# Nanobody swaps against the transcriptional antiterminator Rof

Target, Rof from Gammaproteobacteria incertae sedis: MSDDYTPIDCGLYSRFEVAIMHRCRLRLSWSDVTGTAHIDTVMPLDLETREGSEYLIAESSLGDAIRLRLDLITSFDPVDECIE

Starting nanobody, numbered sequentially along the chain: QVKLQQSGGGLVQPGGSLRLSCAASESIDNILLAGWYRQAPGNQRELVATITRTGMTGYADSVKGRFTISRDNAKNTVYLQMNNLEPGDTAVYYCNLPAIDSLGRVSDYWGQGTQVTVSS

Predicted structure:
Amino acid sequence: MSDDYTPIDCGLYSRFEVAIMHRCRLRLSWSDVTGTAHIDTVMPLDLETREGSEYLIAESSLGDAIRLRLDLITSFDPVDECIE
Amino acid sequence: QVKLQQSGGGLVQPGGSLRLSCAASESIDNILLAGWYRQAPGNQRELVATITRTGMTGYADSVKGRFTISRDNAKNTVYLQMNNLEPGDTAVYYCNLPAIDSLGRVSDYWGQGTQVTVSS
């Protein structure tokens, strides 16, 4: 897995911002840095830029804080219909 | 462990203003999002306003243009400025701060509640 970050589409980034601000749960799929696929329903909490990469900070369904590089997120579905 | 102390509520005439404060007892560096909720008698608690770590804000439609959320990280405090208050804003207001603990878990912290009463 390359460590190089590829910025996501600005429209998609804005959808994450809206979900955070409206406290919307999201069903996400992503690959971790080892290439393993994951799926979970998460509560998004923040967007963070670190060392040129952008991350979603979220609460997993198990209550753990997780930090997901945005370009590794493969699908995004709002659960609560609160995306506008 | 983070503890939240709220202040600033009270009784106000319609059209008036109040500023609510929510002070955290410890550094809020690991607190990523702050929010204000309200609950009127007989109603479910509803989200009023949110502010992210970087300062992006969101508001319920019913308060847009009248309420402003802000944060002051140096004071570990989140504020809600409420202008042009209406009787429908009468509620107990709660602040909420999700935070990441030393075990990497998200814990929600809630203030004790602040009564706001808008009556003619």

All structures and binding effects here came from a prediction model, and none was measured in a laboratory.

## Round 1: T52I

T52I in CDR2 brought a predicted gain and became the working design. Threonine had only grazed the target's I20, whereas isoleucine nestled against both I20 and M21. A larger, nonpolar side chain probably suited this hydrophobic patch of helix better.

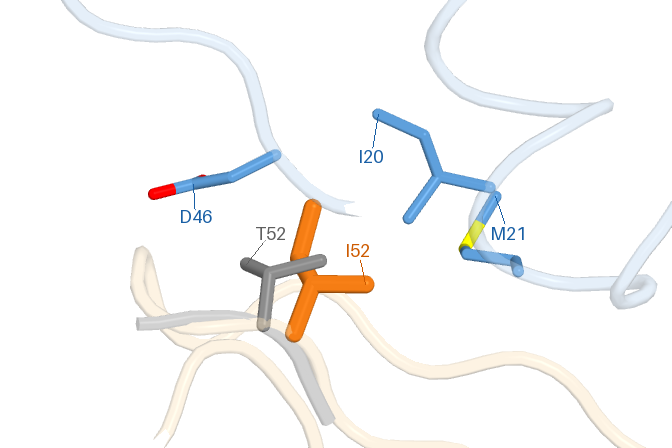
T52I beside target I20, M21 and D46, with the old side chain gray, the new one orange and target residues blue. Only one of the repeated predictions is pictured each time, with dashes for its possible hydrogen bonds; the description keeps to bonds found in a majority of the models.

## Round 2: L33N+R53S+G58Y

With L33N+R53S+G58Y, the modelled interaction got weaker, and the working design stood. In CDR1, N33 added hydrogen bonds to target R23, L45 and D46, while Y58 in CDR2 reached target M21 and H22. S53 hydrogen-bonded to target D46 but gave up arginine's salt bridge, a possible cost that these combined swaps could not isolate.

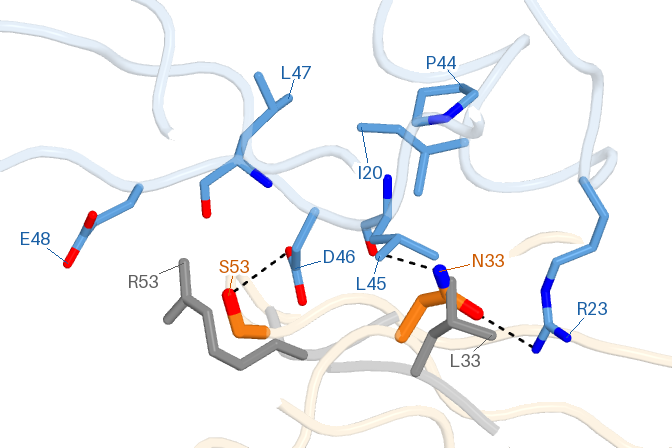
L33N and R53S near target I20, R23 and P44 through E48.

## Round 3: L33N+G58Y+G104N

L33N+G58Y+G104N scored about level with the working design and was not kept. N33 and Y58 made much the same contacts as in round 2, and N104 in CDR3 added packing and a side-chain hydrogen bond at target A65. Binder R53 lost its salt bridge to target D46 and binder I52 left target M21, perhaps offsetting the additions.

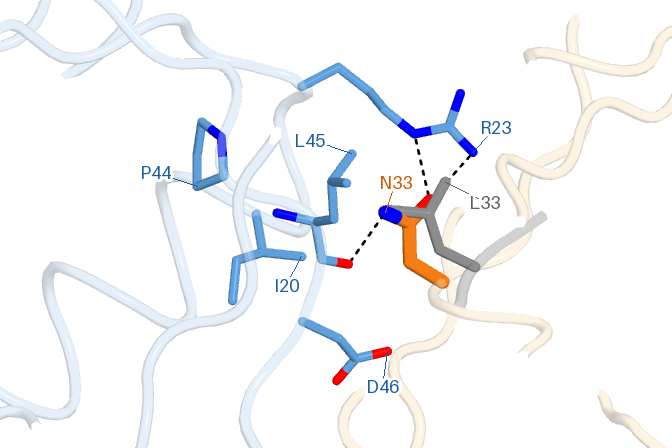
L33N with target I20, R23, P44, L45 and D46.

## Round 4: N30G+L33N+G104N

N30G+L33N+G104N was superior by the score, and all three swaps carried forward. Where leucine had only packed, N33 hydrogen-bonded to target R23 and the L45–D46 strand. N104 again engaged target A65, and binder R53 moved its salt bridge from target D46 to E48.

Asparagine's amide can bond to exposed backbone, which may explain its fit at both sites. Position 30 had no lasting contact before or after, though glycine may have let CDR1 relax. No single swap could be credited.

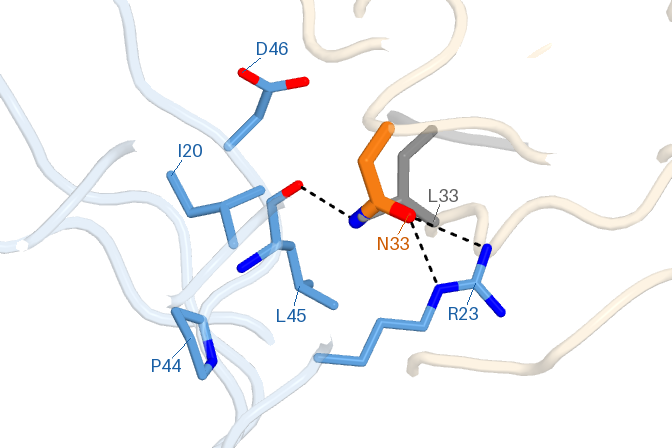
L33N among target I20, R23 and P44 through D46.

## Round 5: N33P+R53Y+V106I

A large predicted loss followed N33P+R53Y+V106I, and the swaps were dropped. The model could not place this variant reliably. Proline removed the amide groups available at binder position 33, tyrosine removed the charge facing target E48, and isoleucine added bulk where V106 had fitted against target L45, E59 and A65. Any of these might have been responsible.

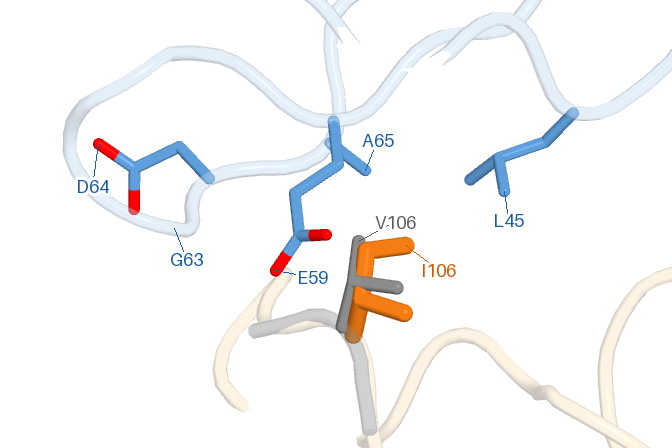
V106I near target L45, E59, G63, D64 and A65.

## Round 6: N33L+P98L+N104I

N33L+P98L+N104I was far inferior by the score and was set aside. L33 packed on target I20, R23 and L45 without asparagine's hydrogen bonds, and I104 kept only the backbone pairing with target A65. In CDR3, L98 merely brushed target L45, where proline had rested. Greasier side chains seemed a poor exchange for polar bonds and close fit.

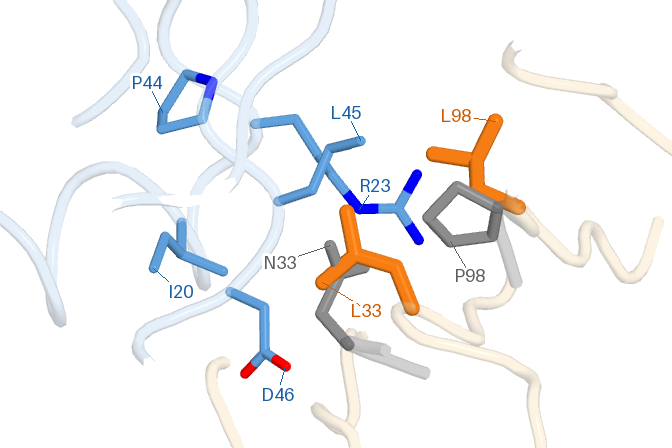
N33L and P98L with target I20, R23, P44, L45 and D46.

## Round 7: D29R+G35T+T54Y

The modelled interaction became much weaker with D29R+G35T+T54Y, which was not adopted. Binder position 29 stayed out of steady contact, and T35 gained a hydrogen bond to target R23. T54 had hydrogen-bonded to target E17 and packed on target L47, but tyrosine hardly touched the surface. Its ring may have been too large for that spot.

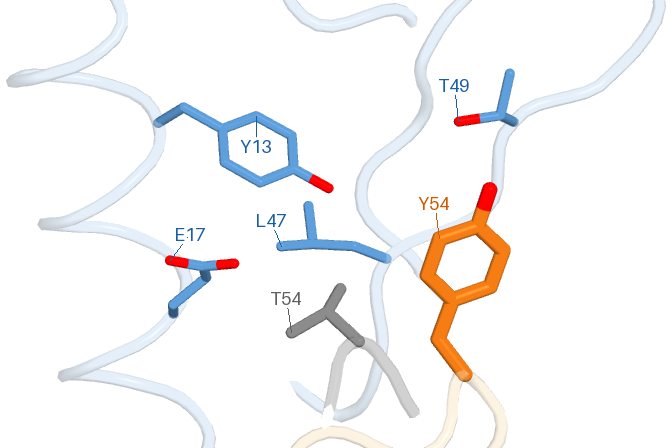
T54Y near target Y13, E17, L47 and T49.

## Round 8: R53S

R53S alone produced a predicted loss, so arginine stayed. Serine hydrogen-bonded to target D46 but lost the packing there and the salt bridge to target E48. Neighboring binder I52 also came off the target helix. The acidic stretch appeared to prefer a long, positive side chain.

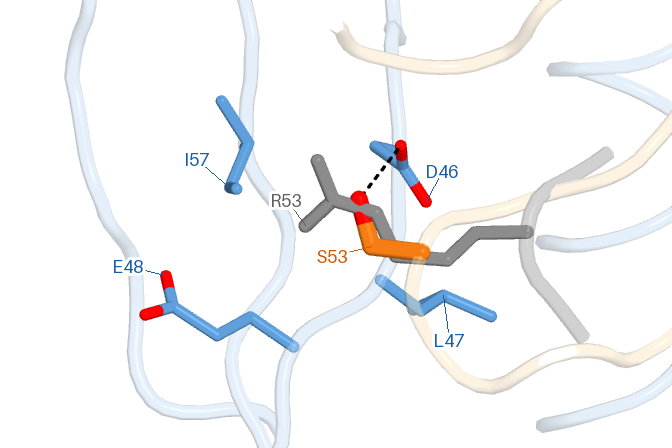
R53S beside target D46, L47, E48 and I57.

## Round 9: I52P+T54N+N96Q

I52P+T54N+N96Q fell far below the working design by the score and was discarded. P52 gave up isoleucine's packing on target E17, I20 and M21, and N54 lost threonine's hydrogen bond to E17. In CDR3, Q96 still bonded to target R23, though no longer through its own backbone. CDR2's looser hold on the helix was a plausible cause.

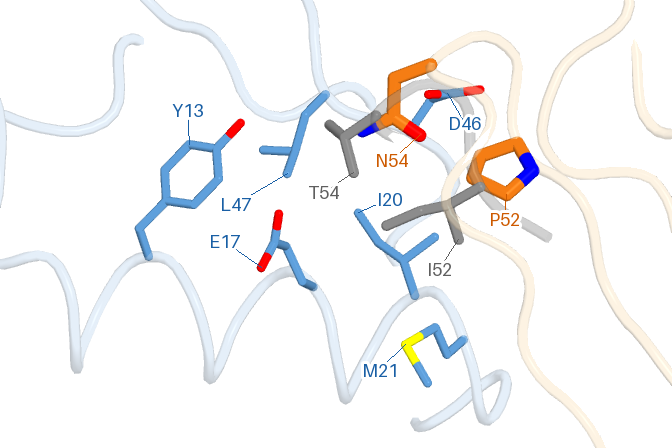
T54N and I52P with target Y13, E17, I20, M21, D46 and L47.

## Round 10: A34I+L97I+I100V

A34I+L97I+I100V led to a steep predicted loss and went no further. I34 skimmed target R23 as alanine had, I97 lost a marginal touch there, and V100 still packed on target A65. Although binder I52 slipped from target M21, the contacts did not explain so large a drop.

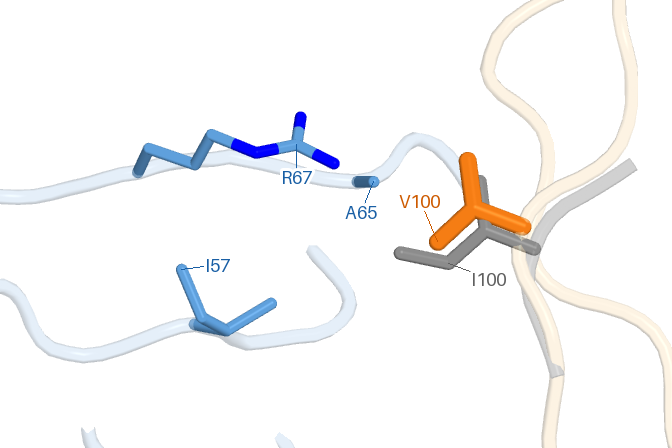
I100V near target I57, A65 and R67.

## Round 11: N104H

N104H made the modelled interaction much weaker, and asparagine was retained. Histidine preserved the backbone pairing with target A65 but lost the side-chain hydrogen bond and packing, as isoleucine had in round 6. Binder I52 also lost some helix contact. A compact amide probably fitted this strand edge better than a ring.

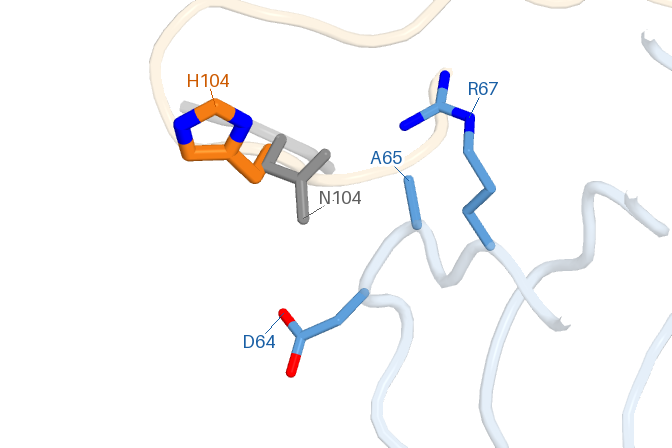
N104H beside target D64, A65 and R67.

## Round 12: D29A+L32I+L97D

By the score, D29A+L32I+L97D was far inferior, leaving the working design unchanged. No dependable binding arrangement emerged. Binder L32 had packed on target L45 and D46, while D29 and L97 had contributed little direct contact. Replacing hydrophobic L97 with a charge might have disturbed CDR3, but this was not tested alone.

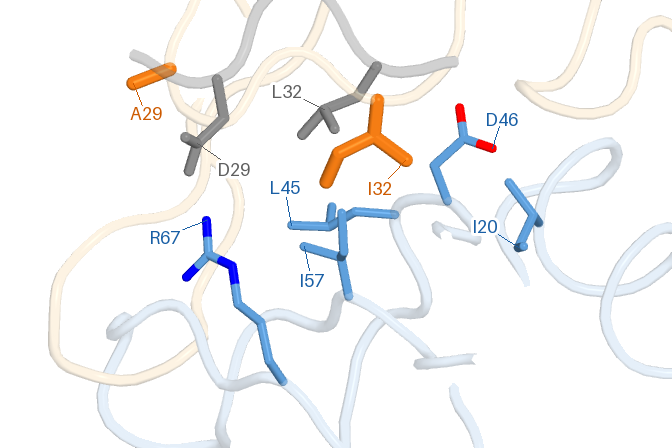
L32I and D29A, overlaid on the earlier design's pose, with target I20, L45, D46, I57 and R67.

## Round 13: A34W+G58Y+S107K

A34W+G58Y+S107K yielded a predicted gain and became the working design. Y58 lay against target M21 and H22, covering surface that glycine could scarcely reach. W34 only grazed target R23, and K107, like serine before it, made no steady contact.

CDR1 also rearranged: binder I31 took over packing on target L45 from L32, and N33 bonded to the backbone of target I20. Since G58Y had appeared without a gain in rounds 2 and 3, its contacts did not establish it as the cause.

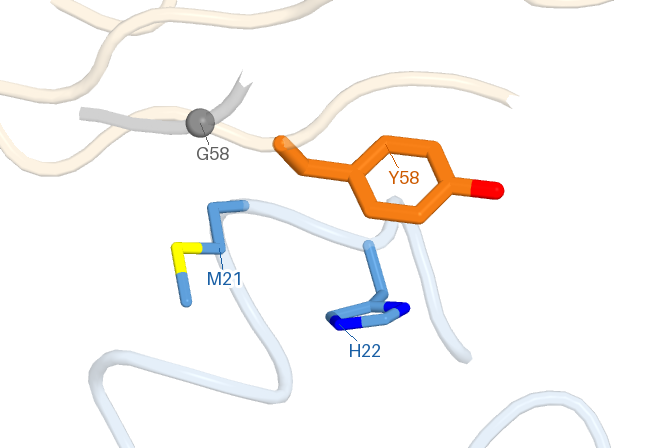
G58Y beside target M21 and H22.

## Round 14: G35V

The modelled interaction weakened with G35V, so glycine remained. Valine packed on target R23, which glycine had hardly touched, but CDR1's new contacts with target I20, L45 and D46 were undone. Binder D108 also came close to the like-charged target E59. As with threonine in round 7, a side chain here may have crowded the loop.

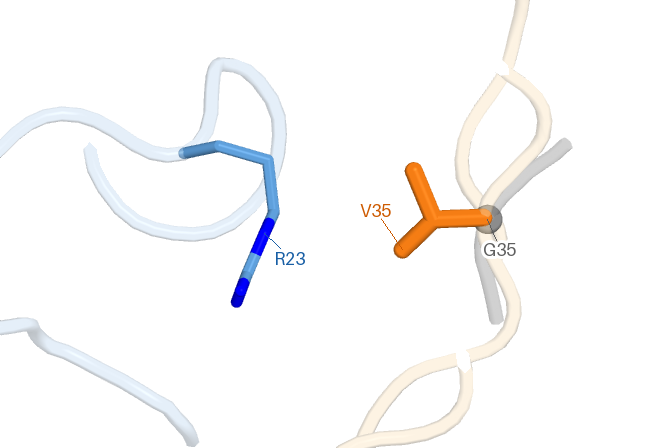
G35V next to target R23.

## Round 15: R53S+A99G+D101T

R53S+A99G+D101T was inferior by the score and was not kept. Binder R53, by now paired with target D46 again, traded its salt bridge and packing for serine's hydrogen bond. Positions 99 and 101 had no steady contact either way. Round 8 made the lost arginine the likeliest explanation.

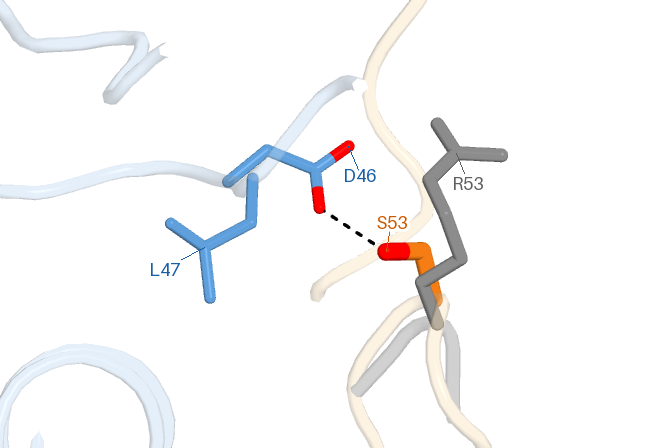
R53S with target D46 and L47.

## Round 16: R105P

R105P caused a large predicted loss and was rejected. Arginine had formed a salt bridge with target D64 and a hydrogen bond to the backbone of target L62, whereas proline only brushed target G63. Losing those bonds and constraining the CDR3 backbone could both have mattered.

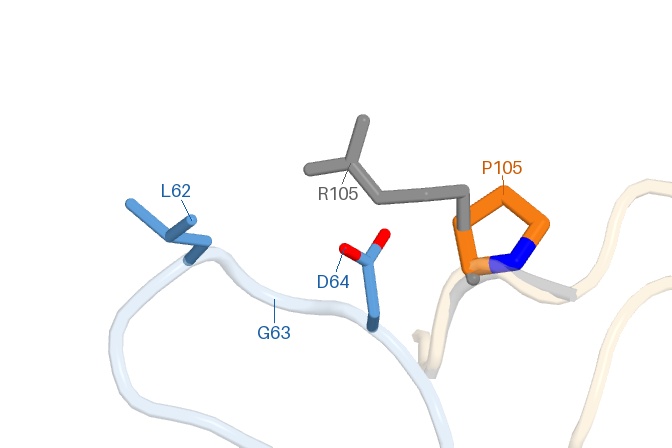
R105P near target L62, G63 and D64.

## Round 17: L32I+N33L+I52F

With L32I+N33L+I52F came a predicted loss, and the working design held. I32 packed on target D46 in place of a backbone hydrogen bond, and F52 kept target I20 and M21 while exchanging E17 for D46. L33 again shed asparagine's hydrogen bonds, which echoed round 6 and may have contributed.

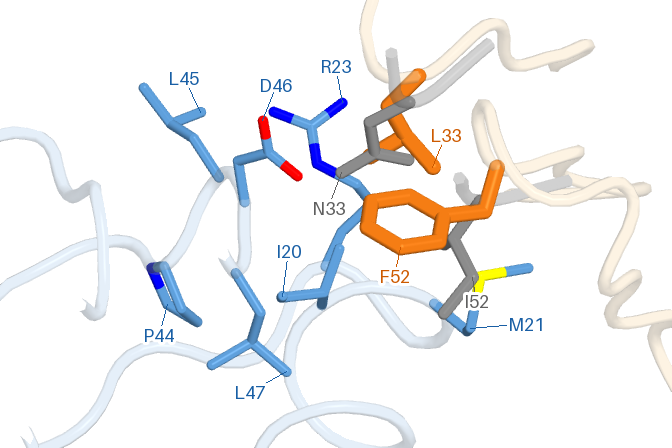
N33L and I52F with target I20, M21, R23 and P44 through L47.

## Round 18: T50I

T50I in CDR2 left the modelled interaction much weaker and was not adopted. Isoleucine still packed on target M21 but lost the hydrogen bond to its backbone and the contact with target R23, and the nanobody shifted position. Threonine's small size and hydroxyl probably helped seat it at the helix end.

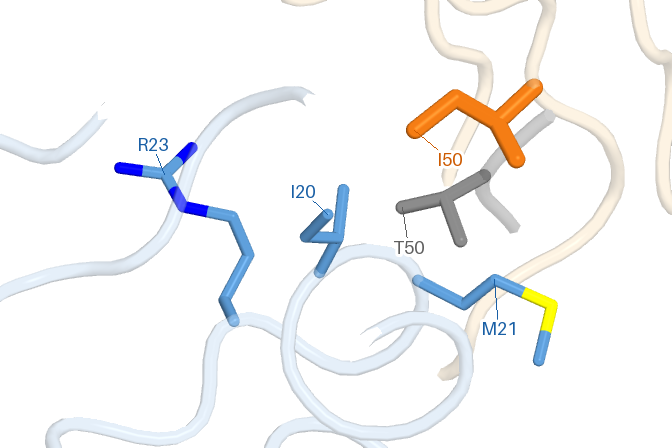
T50I beside target I20, M21 and R23.

## What Rof wants from a binder

The best design came from round 13 and carried N30G+L33N+A34W+T52I+G58Y+G104N+S107K. It was far superior to the start by the score, with a confidently predicted interface.

Final nanobody: QVKLQQSGGGLVQPGGSLRLSCAASESIDGILNWGWYRQAPGNQRELVATIIRTGMTYYADSVKGRFTISRDNAKNTVYLQMNNLEPGDTAVYYCNLPAIDSLNRVKDYWGQGTQVTVSS

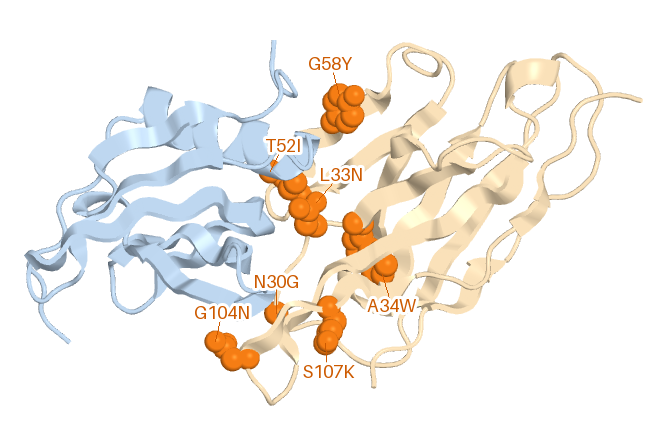
The final complex, with the target pale blue, the binder pale orange and side chains that differ from the start as orange spheres.

Along the target helix at E17–H22, the predictions favored hydrophobic packing from binder I52, flanked by the small hydroxyl-bearing T50 and T54. Y58 extended that cover, though its own benefit was not isolated. Target R23 took hydrogen bonds from binder N33, Y37 and N96, and target L45 took nonpolar packing from I31, P98 and V106.

The predictions also favored arginines at binder positions 53 and 105, facing target D46 and D64, and a compact amide at 104 beside target A65, where CDR3 paired with the target's backbone. They argued against removing those charges, replacing T50, N33 or N104 with hydrophobic side chains, adding bulk at 35 or 54, and putting proline at contact positions such as 105.